Biochemist: A glutamate stands out on this target, set in a helix right beside a lysine, near exposed isoleucines. The protein is an XRE family transcriptional regulator from Eubacteriales, and the binder is a nanobody, numbered sequentially along its chain.

The target sequence is: MFNNLNAEMARKKISIKALAEITGINYESLKNKMSGATEFKRNEMIQIKKEFPECSLDYLFATEDEKEV

The starting nanobody is: QVQLVESGGGLVQAGGSLKVSCAASGRTLSVLSVAWFRQAPGKEREFVSGINSEGGTNYADSVKGRFTISRDNTKNTVSLQMDSLKPEDTAVYYCAASASGDLDRRAEEGYGYWGQGTQVTVSS

The predicted pose of the binder on its target:
Amino acid sequence: MFNNLNAEMARKKISIKALAEITGINYESLKNKMSGATEFKRNEMIQIKKEFPECSLDYLFATEDEKEV
Amino acid sequence: QVQLVESGGGLVQAGGSLKVSCAASGRTLSVLSVAWFRQAPGKEREFVSGINSEGGTNYADSVKGRFTISRDNTKNTVSLQMDSLKPEDTAVYYCAASASGDLDRRAEEGYGYWGQGTQVTVSS
Repeated sequence: MFNNLNAEMARKKISIKALAEITGINYESLKNKMSGATEFKRNEMIQIKKEFPECSLDYLFATEDEKEV
Repeated sequence: QVQLVESGGGLVQAGGSLKVSCAASGRTLSVLSVAWFRQAPGKEREFVSGINSEGGTNYADSVKGRFTISRDNTKNTVSLQMDSLKPEDTAVYYCAASASGDLDRRAEEGYGYWGQGTQVTVSS
């Protein structure tokens, strides 16, 4: 679960649909990646980061549960 | 990723009107926020007006009452109608896009995708 990315999206009122449109990532694919069902590619993370210039990639894509797997 | 193209710039006399438009190819602007910024010679780029996906608008104080931002989702465009133009409005006008719905975003750092700009020149 990407708690930091979710929090920053909420702060800026960014919907998943809007994020998909501006980055060019397919909407259903983006939903699966944000839920953790599939992994983000590096270029996808870079495109998402453009919407959060004040945040590092490490911060945005940190997971609290990464310890298990 | 979104590609933005401005059009409609030109030379106009003071007191005149001009409309600049921002179009996207291959992407739908209807779910995005779009803002206009401008940069006059020797000045920093400044916020002019913005419109979010719900139709909410915001304007810099210097243009309120003279400029009107609008969205046409059928044409996939955002336009800025500029009335009662002054020489101080002379600048390169840029459109910028963001996925954020926040209307208080006036800083250029909040926009990741920018057009090339269109020149507006207001003669006295």

How do they meet?

Structural biologist: That glutamate is the target's E51, which hydrogen-bonds to the binder's CDR3. CDR3 also reaches the target's K12, K13, I14, Q47 and K50, while CDR1 lies against its helix at K17, A18, E21 and I22. Every structure is computed, and every effect comes from comparing modelled interfaces, with nothing measured.

Biochemist: Would Y113->R, in the binder's CDR3, likely compromise its hold on the target?

Structural biologist: Unlikely; the predicted hold tightens. Tyrosine lies against the target's I22 and K50 and hydrogen-bonds to Q47. Arginine keeps all that, adding a bond to Q47's backbone and a salt bridge with E51, which probably outweigh the nearby positive charge of K50. This becomes the baseline.

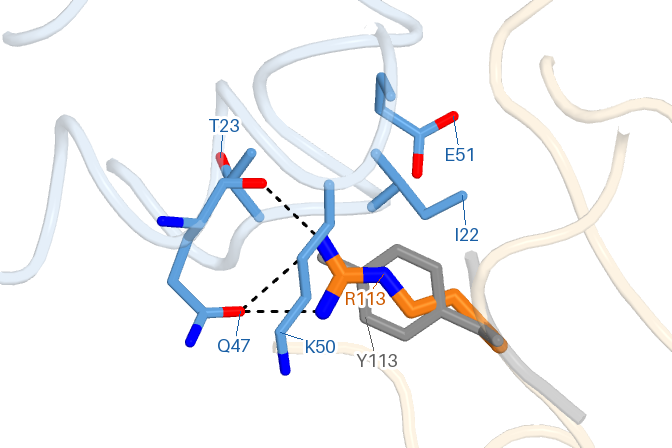
Y113->R near the target's I22, Q47, K50 and E51, with the old side chain gray, the new one orange and target residues blue. Only one of the repeated predictions is pictured each time, with dashes for its possible hydrogen bonds; some don't hold up in repeat predictions, and the text doesn't count them.

Biochemist: Rate L32->W + D102->L, in CDR1 and CDR3: helps, hurts, or neutral?

Structural biologist: It is predicted to hurt, so the baseline stands. L102 settles against the target's K12 and K13, but W32 trades A18 for E21. The binder's Q1 and V2 lose backbone bonds to the target's T23 and I22, and its A99 stops packing against E51. The bulky ring may displace the binder.

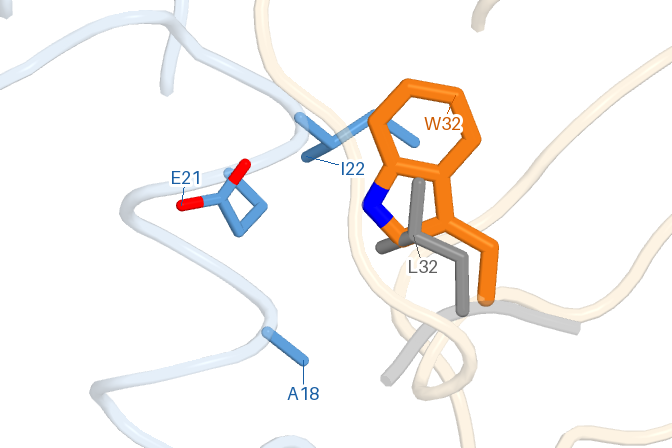
L32->W beside the target's A18, E21 and I22.

Biochemist: For the L32->R + S100->G + G112->D candidate, which way does binding move?

Structural biologist: Sharply downward in the prediction, with no reliable pose, so it is dropped. L32 covers the target's A18 and I22, S100 bonds to K12's backbone, and G112 grazes K50. Putting a charge on that nonpolar patch could be costly, but the edits can't be separated.

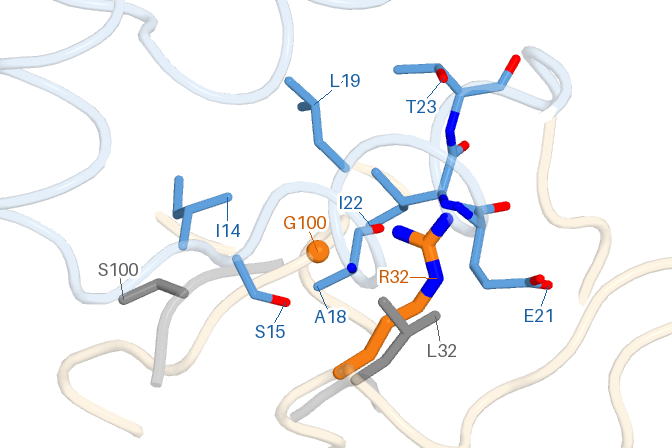
S100->G + L32->R laid onto the earlier design's pose, near the target's I14, A18, E21 and I22.

Biochemist: How's binding affected by D102->L + G110->Y, both in CDR3?

Structural biologist: Positively, the prediction says, and both edits are kept. Aspartate hardly reaches the target's K12 and K13, whereas leucine rests against both, plausibly along their hydrocarbon stems. Position 110 has no consistent contact before or after, so its share is unclear.

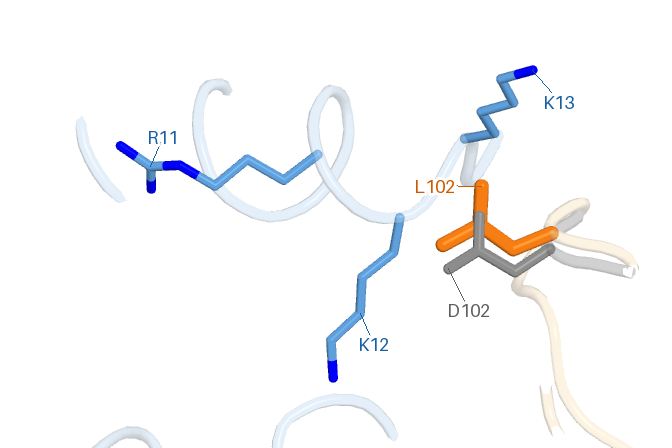
D102->L beside the target's R11, K12 and K13.

Biochemist: Does R27->Y + G101->W gain or lose affinity compared with the baseline?

Structural biologist: It loses a great deal of predicted affinity and has no dependable pose, so neither edit stays. In CDR1, R27 touches the target's G24 and bonds to its backbone; in CDR3, G101 pairs backbones with K12 and K13. Either ring might disturb these close approaches to the target's loops.

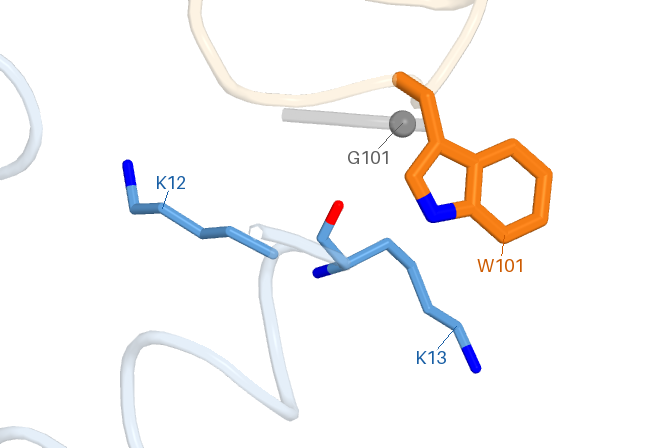
G101->W beside the target's K12 and K13.

Biochemist: Is T28->G + L32->V, in CDR1, expected to increase affinity?

Structural biologist: No; a decrease is expected, and the baseline stays. T28's backbone bond to the target's E21 disappears, and the shorter valine no longer reaches A18. The binder's S30, V31 and V32 gain bonds to E21, while Q1 and V2 lose their backbone pairing. The new bonds apparently don't compensate.

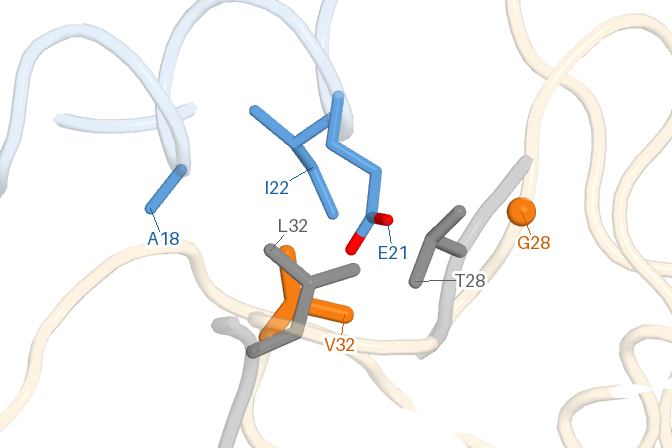
L32->V + T28->G near the target's A18, E21 and I22.

Biochemist: Would S98->K + E109->V, in CDR3, likely weaken the hold?

Structural biologist: Unlikely; the modelled hold tightens, making this the baseline. V109 sits against the target's P53, a nonpolar partner the glutamate only brushed, and the binder's S100 now touches I14, though Q1 and V2 lose their backbone bonds. K98, like serine, only skims the target's I22 and E51, so no salt bridge explains the gain.

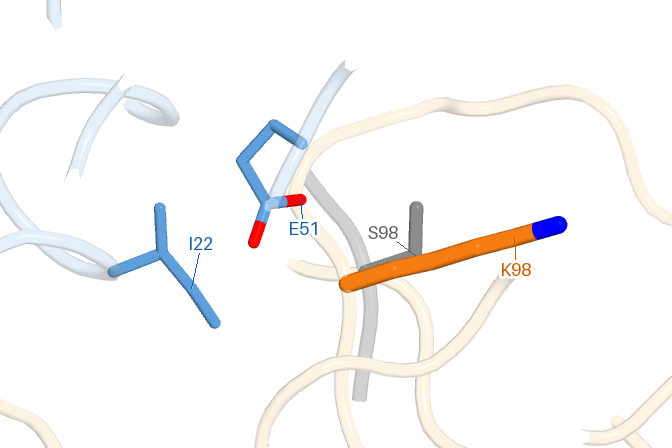
S98->K near the target's I22 and E51.

Biochemist: Does K98->A + G101->L + L102->V help, hurt, or do neither?

Structural biologist: It hurts predicted binding and is set aside. Position 98 remains marginal. L101 touches the target's K13 but keeps a backbone bond only with K12, and V102 no longer reaches K13. Shortening 102 may matter, and the return of the binder's Q1 and V2 bonds doesn't rescue it.

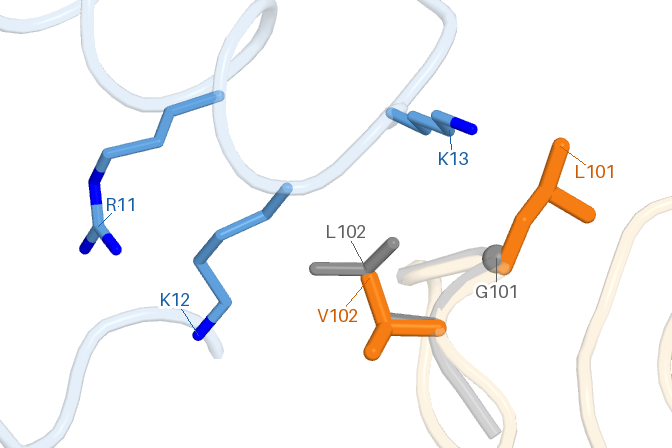
G101->L + L102->V near the target's R11, K12 and K13.

Biochemist: What direction does binding take with A99->I + S100->T, in CDR3?

Structural biologist: Steeply downward, as computed, with no trustworthy pose; the baseline is unchanged. A99 nestles among the target's I14, A18 and E51, its backbone bonded to E51, while S100 touches K12 and I14. There may be no room for branched side chains here.

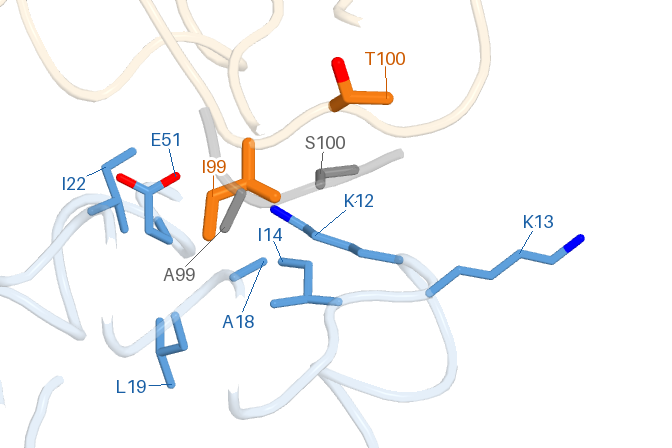
A99->I + S100->T among the target's K12, I14, A18 and E51.

Biochemist: And how's binding affected by A99->W + S100->F?

Structural biologist: Very negatively in the prediction, again without a reliable pose, so it is discarded. Aromatic rings offer more nonpolar surface for the target's I14, but probably can't fit where alanine and serine do. Neither candidate tells us which position is more restrictive.

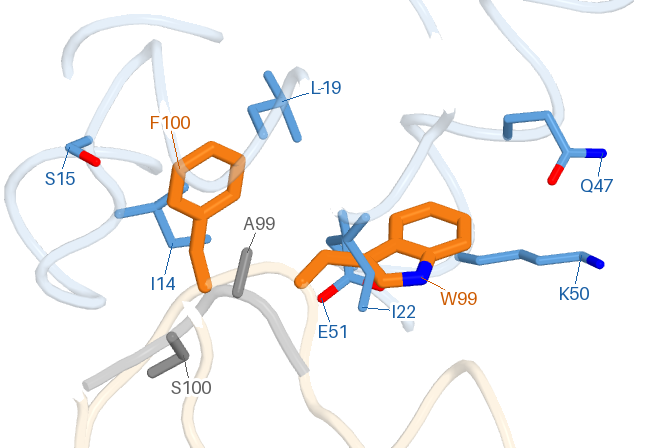
A99->W + S100->F laid onto the earlier design's pose, near the target's I14, I22 and E51.

Biochemist: Does T28->N gain or lose affinity against the baseline?

Structural biologist: Neither; predicted affinity is about the same, and threonine stays. Both residues bond to the target's E21 through their backbone, which would explain why the swap matters little.

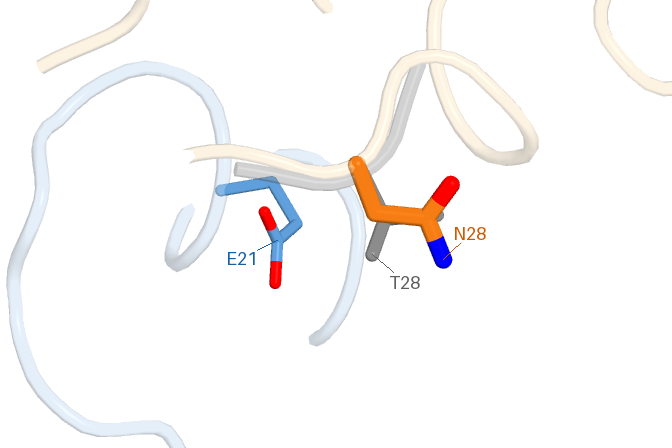
T28->N beside the target's E21.

Biochemist: Should we expect higher affinity from L102->E + R113->Y?

Structural biologist: No; a large decrease is expected, with no convincing pose, and the baseline holds. The candidate removes the leucine lying on the target's K12 and K13, along with the arginine that pairs with E51. Glutamate might seem a natural partner for those lysines, but nothing here suggests it makes up the loss.

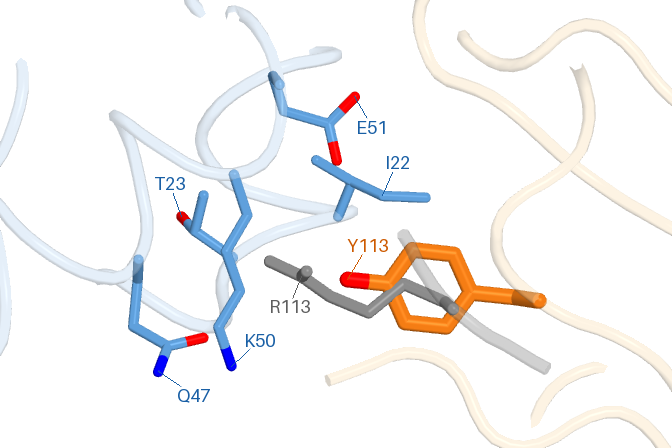
R113->Y near the target's I22, Q47, K50 and E51.

Biochemist: Would T28->K + R113->W likely loosen the binder's grip?

Structural biologist: Yes, severely, by the prediction, which finds no secure pose, so both are left behind. Tryptophan can't reproduce arginine's salt bridge with the target's E51. Lysine at 28 could in principle pair with E21, but its own effect is unknown.

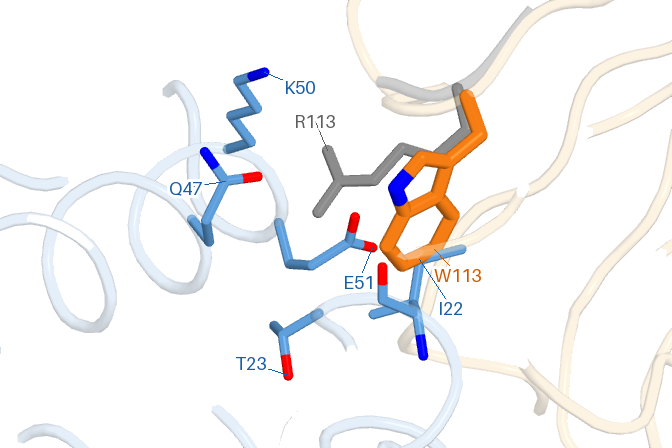
R113->W laid onto the earlier design's pose, near the target's I22, Q47, K50 and E51.

Biochemist: How do you rate S100->G + G101->Q + A107->S, all in CDR3?

Structural biologist: It is predicted to help, and becomes the baseline. G100 gives up serine's bond to the target's K12 and most of its packing. Q101 keeps the backbone bond to K12 and swaps the one to K13 for packing. S107, like alanine, has no lasting contact. The binder's T28 gains packing on the target's E21, while V109 leaves P53. These trades don't clearly explain the gain, but glycine at 100 is evidently tolerated in this setting.

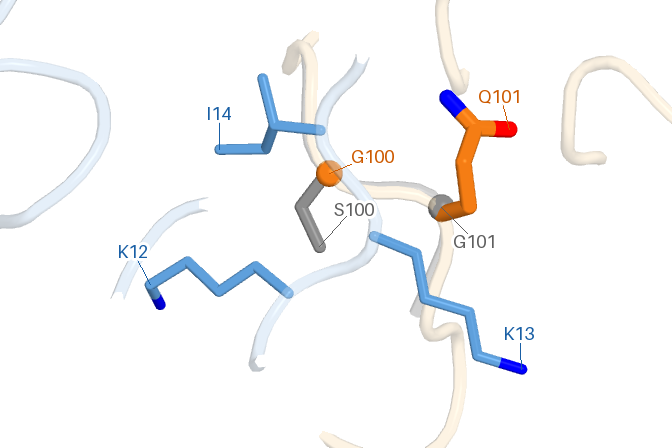
S100->G + G101->Q beside the target's K12, K13 and I14.

Biochemist: On this baseline, which way does L102->E + R113->Y move binding?

Structural biologist: Downward in the prediction, so it isn't kept, though this time there is a pose to read. E102 only grazes the target's K12, forming no salt bridge. Y113 still lies on I22 and K50, but arginine's bonds to I22, Q47 and E51 are gone, as is the binder's T28 packing on E21. That fits the earlier gain from arginine alone.

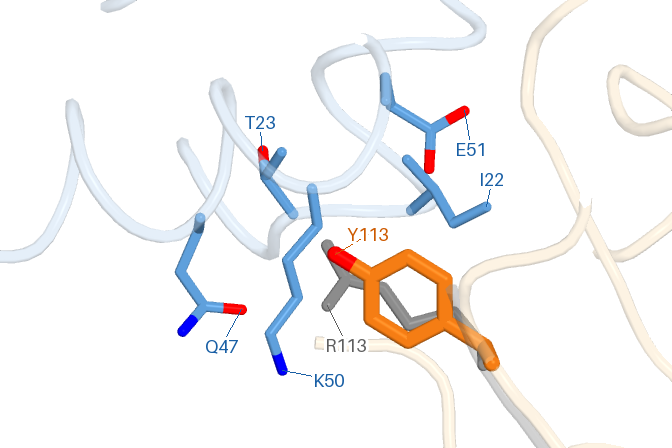
R113->Y beside the target's I22, Q47, K50 and E51.

Biochemist: What does R27->P + Y110->T do to binding?

Structural biologist: The modelled effect is negative, and the baseline remains. Proline touches the target's E21 but loses arginine's bond and packing at G24. Y110 brushes the target's K12, P53 and E54, threonine only P53. The binder's T28 also loses its E21 packing, and R113 its bond to Q47's backbone, suggesting a shift beyond the edited positions.

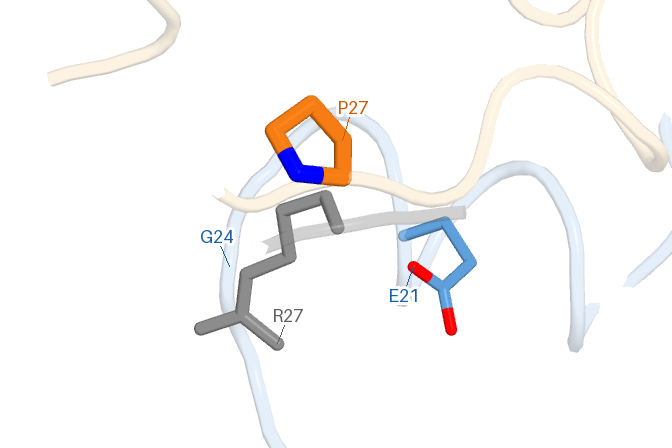
R27->P near the target's E21 and G24.

Biochemist: Which design comes out best overall?

Structural biologist: The one carrying S98->K + S100->G + G101->Q + D102->L + A107->S + E109->V + G110->Y + Y113->R. Its predicted binding is far better than the start's, with a confidently modelled interface.

Its sequence is: QVQLVESGGGLVQAGGSLKVSCAASGRTLSVLSVAWFRQAPGKEREFVSGINSEGGTNYADSVKGRFTISRDNTKNTVSLQMDSLKPEDTAVYYCAAKAGQLLDRRSEVYYGRWGQGTQVTVSS

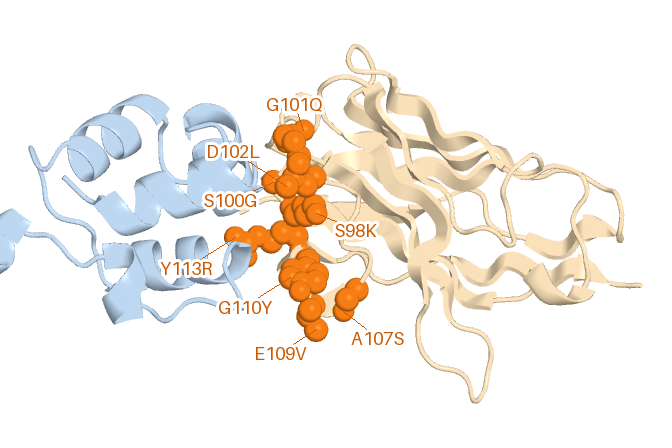
The final complex, target pale blue and binder pale orange, with side chains that differ from the start as orange spheres.

Biochemist: So what does this target want from a binder?

Structural biologist: The predictions most clearly favor arginine at binder position 113, lying across the target's I22 and K50 and bonding to Q47 and E51. Mostly from combined edits, they also favor small residues at 99 and 100 near I14, a backbone at 101 that pairs with K12, and leucine at 102 along K12 and K13. In CDR1, they favor keeping R27 at the target's G24, the backbone bond from 28 to E21, and V31 and L32 against the helix around A18. They argue against aromatics at 113, bulk at 99 and 100, replacing L32, and assuming that an acidic side chain at 102 will pair with the lysines just because they are close.